The target is a DUF4145 domain-containing protein from an unclassified Paenibacillus.

Target sequence: METLSEKLYCQRCKRHTNHHTLSKDNVSLTYTISSSYYDDYQFHDEYHIVQCLGCDNVCFANVYSGDDCQAVDENGHLFYDTTYTVYPEEPKREVVNKKMFHQVNNFTNVPTFINQVYHEVVASFNTEANLLPAAGLRTIVEAICKDIKVSDGFVYKEDGTHVEKDGEKVRSNNLQGKINGLQELGIITLPQRNILHQVRKLGNYAVHEIEFPKRRTIRLGIEIIEKTLENIYELDKYDLAISK

Starting minibinder: DEEEILKFFEKLFDLFLDFAEELLEKRGDDDDDDDDGDEFVERYLSTQAEGFLKIEAQALRRYRRRRRRRRRR

Here is the predicted structure of the unmutated complex.
Amino acid sequence: METLSEKLYCQRCKRHTNHHTLSKDNVSLTYTISSSYYDDYQFHDEYHIVQCLGCDNVCFANVYSGDDCQAVDENGHLFYDTTYTVYPEEPKREVVNKKMFHQVNNFTNVPTFINQVYHEVVASFNTEANLLPAAGLRTIVEAICKDIKVSDGFVYKEDGTHVEKDGEKVRSNNLQGKINGLQELGIITLPQRNILHQVRKLGNYAVHEIEFPKRRTIRLGIEIIEKTLENIYELDKYDLAISK
Amino acid sequence: DEEEILKFFEKLFDLFLDFAEELLEKRGDDDDDDDDGDEFVERYLSTQAEGFLKIEAQALRRYRRRRRRRRRR
């Protein structure tokens, strides 16, 4: 029994783990082809039964090295890189090869419209759109404000002081004001208010900038909205069963 | 030597069944099993059989591809 030098995907563990080979009679299939100097193909094609060292699951592995696996080491020397393949195969995620993939959260108490927009935001993000997810996050914030019936709030300067007109503090019914209104009513905390303003600004950049938002930034915006939805709508589903 | 490849995989599958049988007996003891144990065994074996067919098919494809390559020198 030999431990393979690379970790393989284990269907039971759902991650890459160390495996060792199982053999009663050294069952393996190896091909070597040698011909003339210019036609010399050398490859090594082994087939093994392997066992996960983490959970004892048994599966098949192919260990392949051939001319199409040539590589150059740190010293500039040619060698044949080895490809390890497990069967059954590791499930492939179609978007993992290029960009981030985001898993949806399943919400129970989020209003239907908000939940639908949320799913569309995540779906569009997973299809590598950048403008639609950012605009959709802003739409979710608007919908939260509408659902809670917050229509305005105070407006602040960059230094944190109130915007005033004719000696009176200004209130606005735009999204900036509505987010502030959420905090004024105690529905969100001051830190949450500041975070939601970043989501608002992200949606504004999607409309006004030549440059698209980066995918990492959009994903952070999705995560912020998920936490906001959880905090506003989902906390009442938890019960620690502590007596009152 | 395609027949040799098929004979190799037949032996490989027989060895797999021996190891899988040992694993499944051990798992039954360790899992404090109920009715779900039979469903797990059936699903596991079905999944492994599918994987075996794919690995065999890949080996045959590699062999057939090499046969089509020409060596002229």
């Amino acid at each position: 029994m030999e431990t393979l030098s690379e970790k393989l995907y284990c269907q039971r563990c759902k991650r890459h783990t160390n495996h060792h080979t199982l053999s009663k009679d050294n069952v393996s299939l190896t091909y070597t082809i040698s011909s003339s100097y210019y036609d010399d193909y050398q490859f090594h094609d082994e087939y093994h039964i392997v066992q996960c060292l983490g959970c004892d699951n048994v599966c098949f592995a192919n260990v392949y090295s051939g001319d199409d696996c040539q590589a150059v080491d740190e010293n500039g020397h040619l060698f044949y890189d080895t490809t390890y393949t497990v069967y059954p195969e590791e499930p492939k995620r179609e978007v993992v090869n290029k960009k981030m993939f985001h898993q949806v959260n399943n919400f129970t108490n989020v209003p239907t419209f908000i939940n639908q927009v949320y799913h569309e935001v995540v779906a569009s993000f997973n299809t590598e759109a950048n403008l639609l997810p950012a605009a959709g996050l802003r739409t979710i914030v608007e919908a939260i404000c509408k659902d809670i019936k917050v229509s305005d709030g105070f407006v602040y300067k960059e230094d944190g002081t109130h915007v005033e007109k004719d000696g009176e503090k200004v209130r606005s019914n735009n999204l900036q004001g509505k987010i502030n209104g959420l905090q004024e009513l105690g529905i969100i905390t001051l830190p949450q208010r500041n975070i939601l303003h970043q989501v608002r600004k992200l949606g504004n950049y999607a409309v006004h900038e030549i440059e698209f938002p980066k995918r990492r930034t959009i994903r952070l915006g999705i995560e912020i909205i998920e936490k906001t939805l959880e905090n506003i709508y989902e906390l009442d589903k938890y019960d620690l069963a502590i007596s009152k | 030597d395609e027949e040799e490849i098929l004979k190799f995989f037949e032996k490989l599958f027989d060895l797999f069944l021996d190891f899988a049988e040992e694993l499944l007996e051990k798992r039954g003891d360790d899992d404090d099993d109920d009715d779900d144990g039979d469903e797990f065994v059936e699903r596991y074996l079905s999944t492994q059989a599918e994987g075996f067919l794919k690995i065999e098919a890949q080996a045959l494809r590699r062999y057939r591809r090499r046969r089509r390559r020409r060596r002229r020198r």

All structures and binding effects described here are computed rather than measured.

The first variant is K11R/A59N/R69K. In the binder, K11 has no steady target contact, A59 on helix 2 packs against target Y47, and R69 only grazes target Y41. The calculation strongly disfavors the variant and finds no reliable pose. Two replacements are conservative, so the likeliest cause is the larger, polar asparagine beside the Y47 ring, though it is not tested alone.

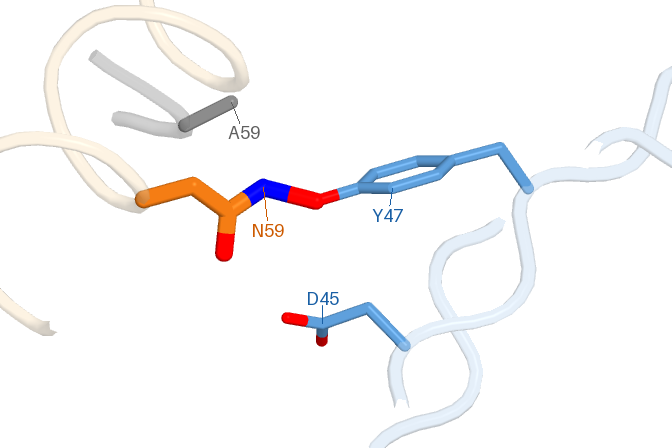
A59N near target D45 and Y47, with the old side chain in gray, the new one in orange and target residues in blue. Dashes in these pictures mark polar contacts in a single prediction; some don't hold up in repeat predictions, and the text doesn't count them.

I5V/F8Q changes the start of helix 1, where I5 rests on target Y31 and F8 on target L29 and Y47. This pair is predicted to improve binding greatly and becomes the current lead. The binder shifts: V5 meets target L29, while Q8, F9 and L12 meet target V27. L12 also reaches target Y47, and binder D18 loses its salt bridge to target K24. Smaller side chains may let the helix settle better against the target's strands.

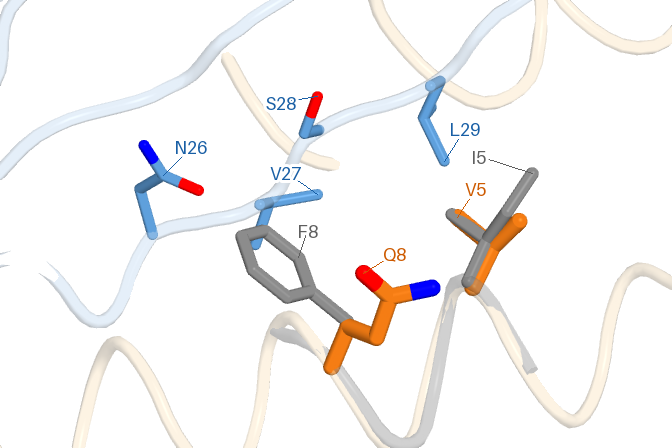
I5V/F8Q near target N26, V27, S28 and L29, with the old binder superimposed on the new pose.

In F9Y/A59I, both original residues touch target Y47, and F9 also touches target V27. Binding is predicted to be severely impaired, with no dependable pose. Tyrosine adds a hydroxyl to a nonpolar contact, and isoleucine adds branched bulk. Since both polar and hydrophobic replacements of A59 appear in disfavored variants, space there may be limited.

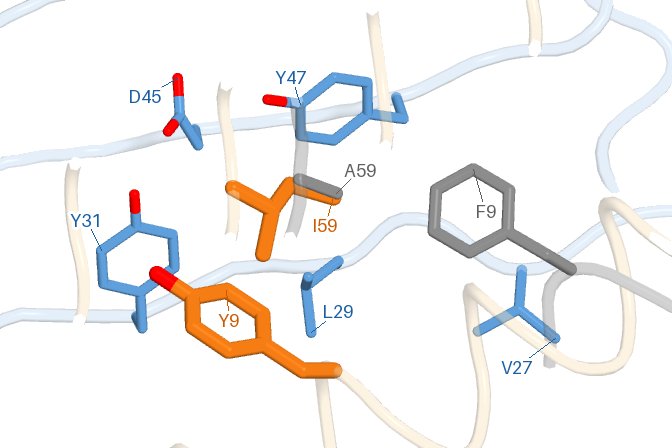
F9Y/A59I near target V27, L29, Y31, D45 and Y47.

Next comes F16Y/R62L. Binder F16 lies on target I49, V58 and F60. Binder R62 forms a salt bridge with target D45, hydrogen-bonds to target Y47 and N62, and leans on target Y64. The calculation heavily disfavors this combination and cannot place it with confidence. Leucine can make none of arginine's polar bonds, and the tyrosine hydroxyl may be unwelcome in a hydrophobic patch.

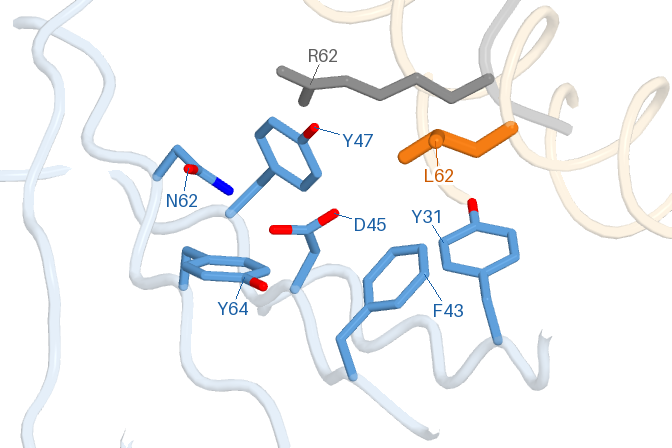
R62L near target Y31, F43, D45, Y47, N62 and Y64.

F16Y/F40M pairs the same replacement over target I49, V58 and F60 with one at binder F40, which has no steady target contact. A large impairment of binding is predicted. Y16 keeps the same partners and M40 gains none. Binder Y44 and Y63 find new contacts, but L12 loses target F60 and Q48 loses target C59. The hydroxyl, common to both F16Y variants, may disturb the packing, although F40M could also affect the binder's own fold.

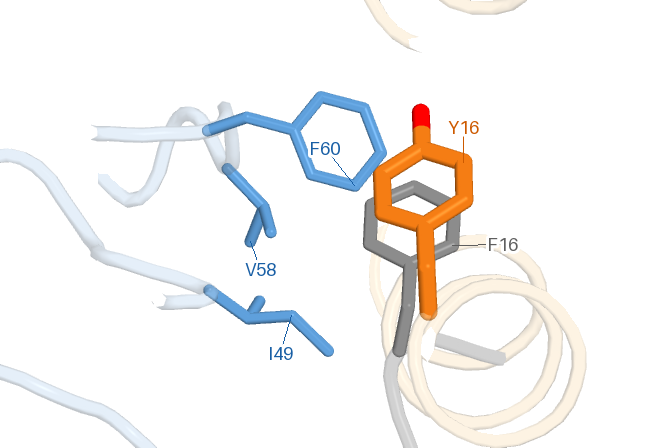
F16Y near target I49, V58 and F60.

Q48E/F52L alters helix 2, where Q48 touches target C59 and P88 and F52 sits against target F60. The variant is strongly disfavored by the calculation, and its pose is uncertain. Glutamate would put a charge beside largely nonpolar residues, while leucine gives up a contact between aromatic rings. Either could be responsible.

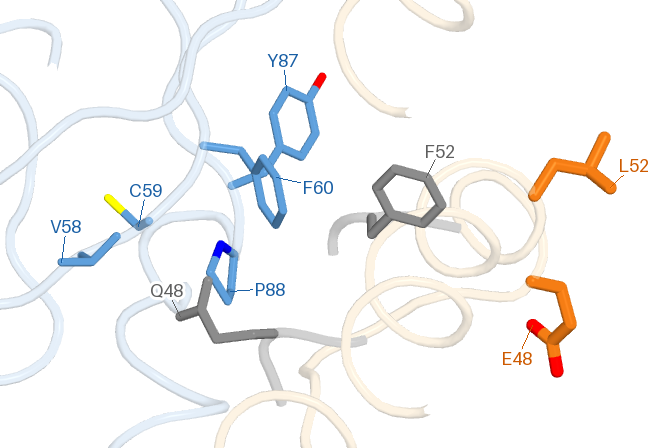
Q48E/F52L near target V58, C59, F60, Y87 and P88, with the variant superimposed on the current lead's pose.

In L23M/Q48N, the residues replaced are L23, which lies against target D56, N57 and V58, and Q48, beside target C59 and P88. The pair is predicted to improve binding and is carried forward into the current lead. M23 keeps leucine's partners, while the shorter N48 touches only P88. Flexible methionine and a compact, neutral amide may fit more comfortably, but the contacts do not explain the gain.

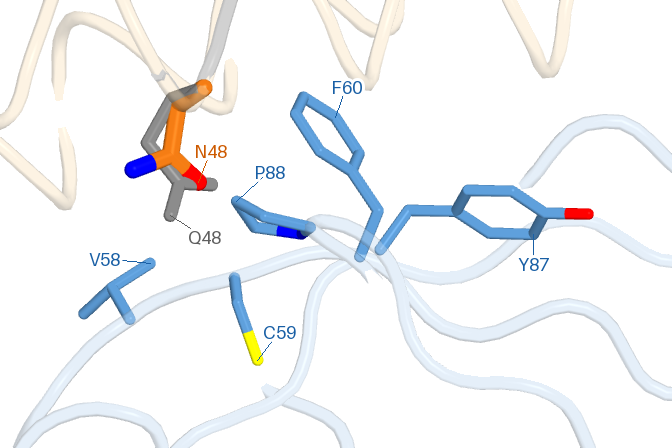
Q48N near target V58, C59, F60, Y87 and P88.

F19L/R62Q/R66V involves both helices. F19 covers target L22, S23 and I49, and R62 holds its polar network around target D45. In the current lead, R66 hydrogen-bonds to target Y31 and Y64 and forms salt bridges with target D67 and D68. The calculation disfavors the variant by a wide margin. L19 loses target S23, Q62 only brushes target F43 and D45, and V66 is left with target F43. Binder Q58 also loses its hydrogen bond to target N62. Stripping away so many polar bonds probably explains much of the decline.

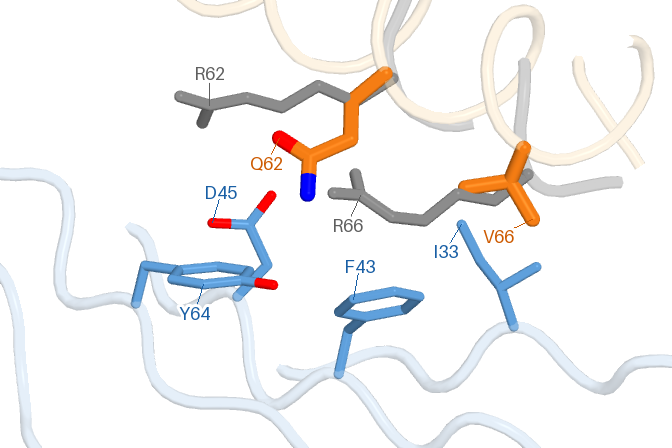
R62Q/R66V near target I33, F43, D45 and Y64, with the old binder superimposed on the new pose.

I55L/R65K replaces I55, nestled among target Y47, F60 and Y87, and R65, which forms a salt bridge with target D68. Predicted binding is essentially unchanged, so the current lead stays. L55 keeps the aromatic partners, K65 has no steady contact, and other contacts come and go. Position 55 seems to accept another aliphatic shape, and the salt bridge to target D68 appears dispensable.

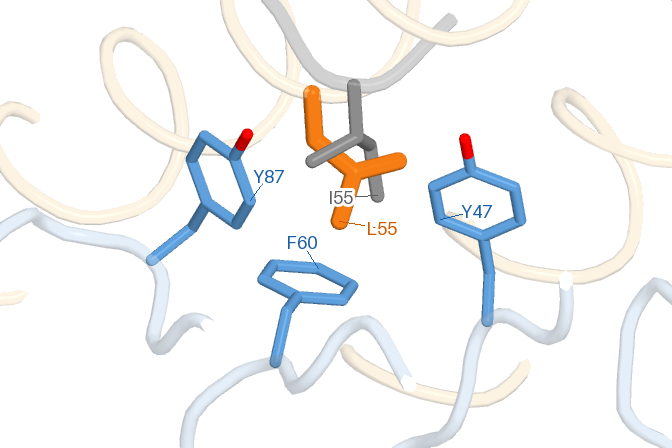
I55L near target Y47, F60 and Y87.

L15F/F16M changes neighbors on helix 1: L15 touches target D25, and F16 covers target I49, V58 and F60. These replacements are predicted to impair binding sharply, leaving no trustworthy pose. Methionine is hydrophobic but lacks the flat ring that may suit this patch, and a ring at position 15 could crowd the nearby target loop.

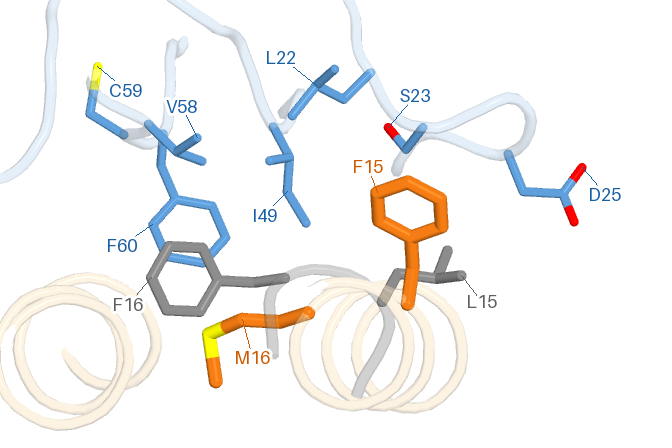
L15F/F16M near target L22, S23, D25, I49, V58, C59 and F60.

L12F/F19E/M23K runs along the binding face of helix 1. L12 contacts target V27, Y47, I49 and F60, F19 contacts target L22, S23 and I49, and M23 contacts target D56, N57 and V58. The calculation strongly disfavors the variant, which has no well-defined placement. Phenylalanine may overfill the space around L12, and the new charges would be costly to shield from water against hydrophobic residues.

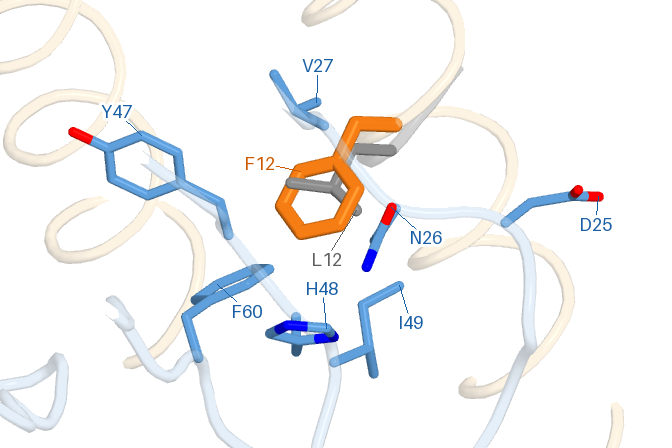
L12F near target D25, N26, V27, Y47, H48, I49 and F60.

With L15I/F16R/R65L, the contacts concerned are L15 with target D25, F16 with target I49, V58 and F60, and R65 with target D68. Binding is predicted to be greatly impaired, and no convincing pose emerges. Because the R65 salt bridge was lost earlier at no net cost, the charged arginine on the hydrophobic patch is a likelier cause.

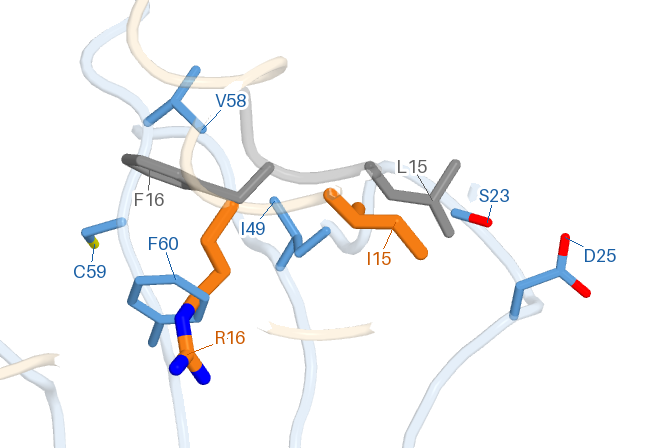
L15I/F16R near target S23, D25, I49, V58, C59 and F60, with the variant superimposed on the current lead's pose.

F16H/F19D/N48F replaces the two helix 1 rings that flank target I49, along with N48, which touches target P88. This set is heavily disfavored by the calculation and cannot be positioned reliably. Histidine and aspartate make a hydrophobic face polar, which probably weakens its packing, and phenylalanine may be too large at position 48.

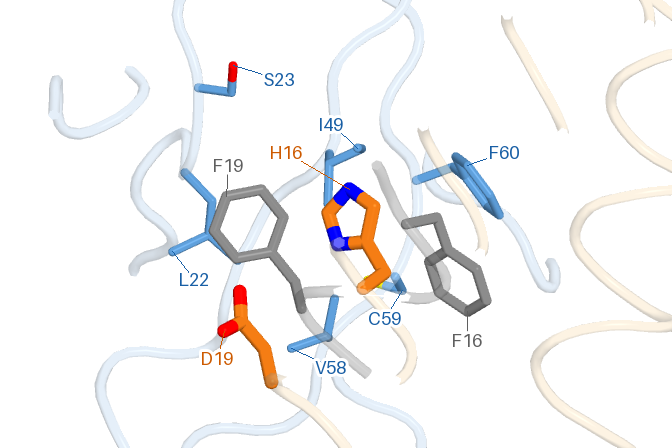
F16H/F19D near target L22, S23, I49, V58, C59 and F60.

T47D/I55M/R66W lies wholly on helix 2. T47 rests on target P88, I55 sits among target Y47, F60 and Y87, and R66 bonds to target Y31, Y64, D67 and D68. The calculation favors this variant, and all three replacements join the current lead. D47 only grazes target P88, and M55 keeps the aromatic partners. W66 lies against target Y31 and hydrogen-bonds to the backbone of target T32. Binder Y63 also reaches target Y31 and L15 moves onto target I49, while Q58 loses its hydrogen bonds to target Y47 and N62. Tryptophan's broad ring and hydrogen-bond donor may compensate for the lost salt bridges as valine could not, though its share of the gain is not isolated.

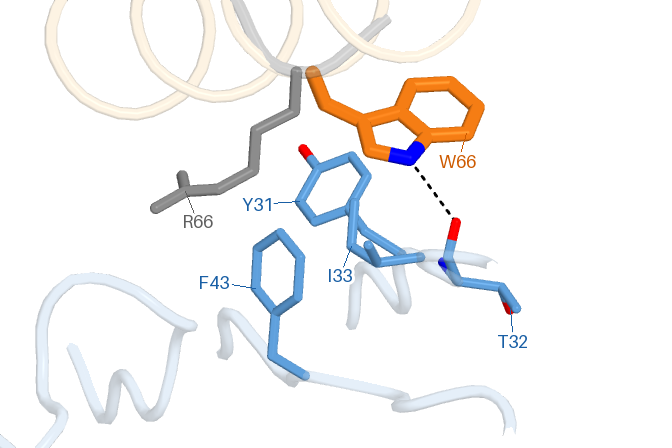
R66W near target Y31, T32, I33 and F43, with the old binder superimposed on the new pose.

In Q8I/G51I, the original Q8 touches target V27, and G51 makes only slight contact with target Y87 and P88. The pair is predicted to impair binding severely, with no credible pose. Glycine may allow helix 2 to approach closely where isoleucine would collide. Position 8 may also prefer a polar residue, consistent with the earlier gain in the variant containing F8Q.

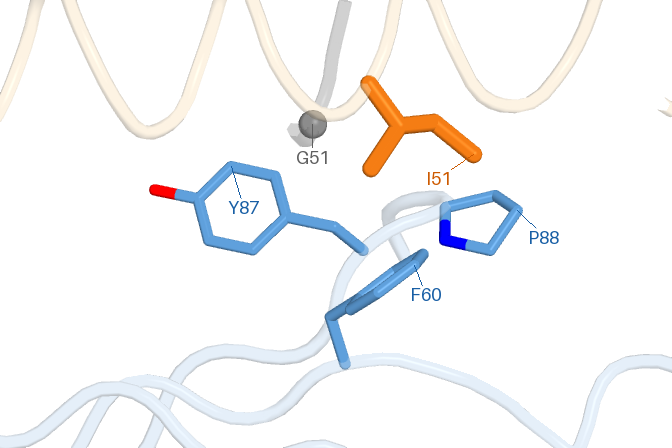
G51I near target F60, Y87 and P88.

The best design overall carries I5V/F8Q/L23M/T47D/Q48N/I55M/R66W. It has a confidently modelled interface and is predicted to bind far better than the starting minibinder.

Its sequence is: DEEEVLKQFEKLFDLFLDFAEEMLEKRGDDDDDDDDGDEFVERYLSDNAEGFLKMEAQALRRYRRWRRRRRRR

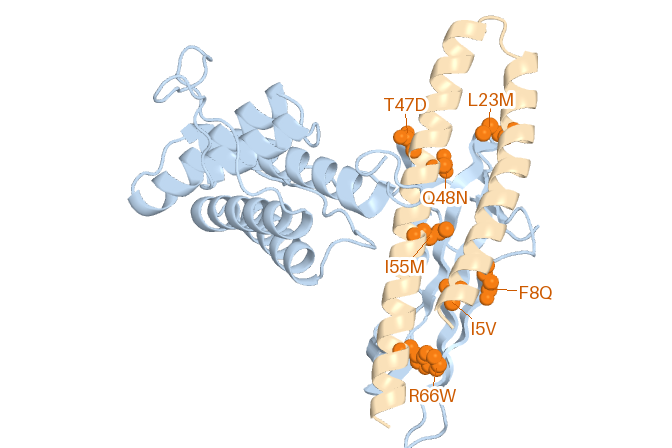
The whole final complex, with the target in pale blue, the binder in pale orange and side chains that differ from the start as orange spheres.

For this target, the predictions favor a hydrophobic binder face laid across target V27, Y47, I49, V58 and F60. Binder F9, L12, F16 and F19 supply it from helix 1, and F52 and a methionine or other aliphatic residue at 55 from helix 2. Every variant replacing F16 or F19 is strongly disfavored, though always in company with other replacements. At the ends of helix 1, the calculation prefers V5 with Q8, and a hydrophobic residue such as methionine at 23.

On helix 2, the predictions favor keeping G51 and A59 small, a short neutral amide at 48, and R62 for its bonds to target D45, Y47 and N62. Tryptophan at 66 appears to suit target Y31 and T32, while the salt bridges to target K24 and D68 seem expendable. The changes to avoid, by these calculations, are charges or hydroxyls on the hydrophobic face, extra bulk where the helices approach the target closely, and loss of the arginine at 62.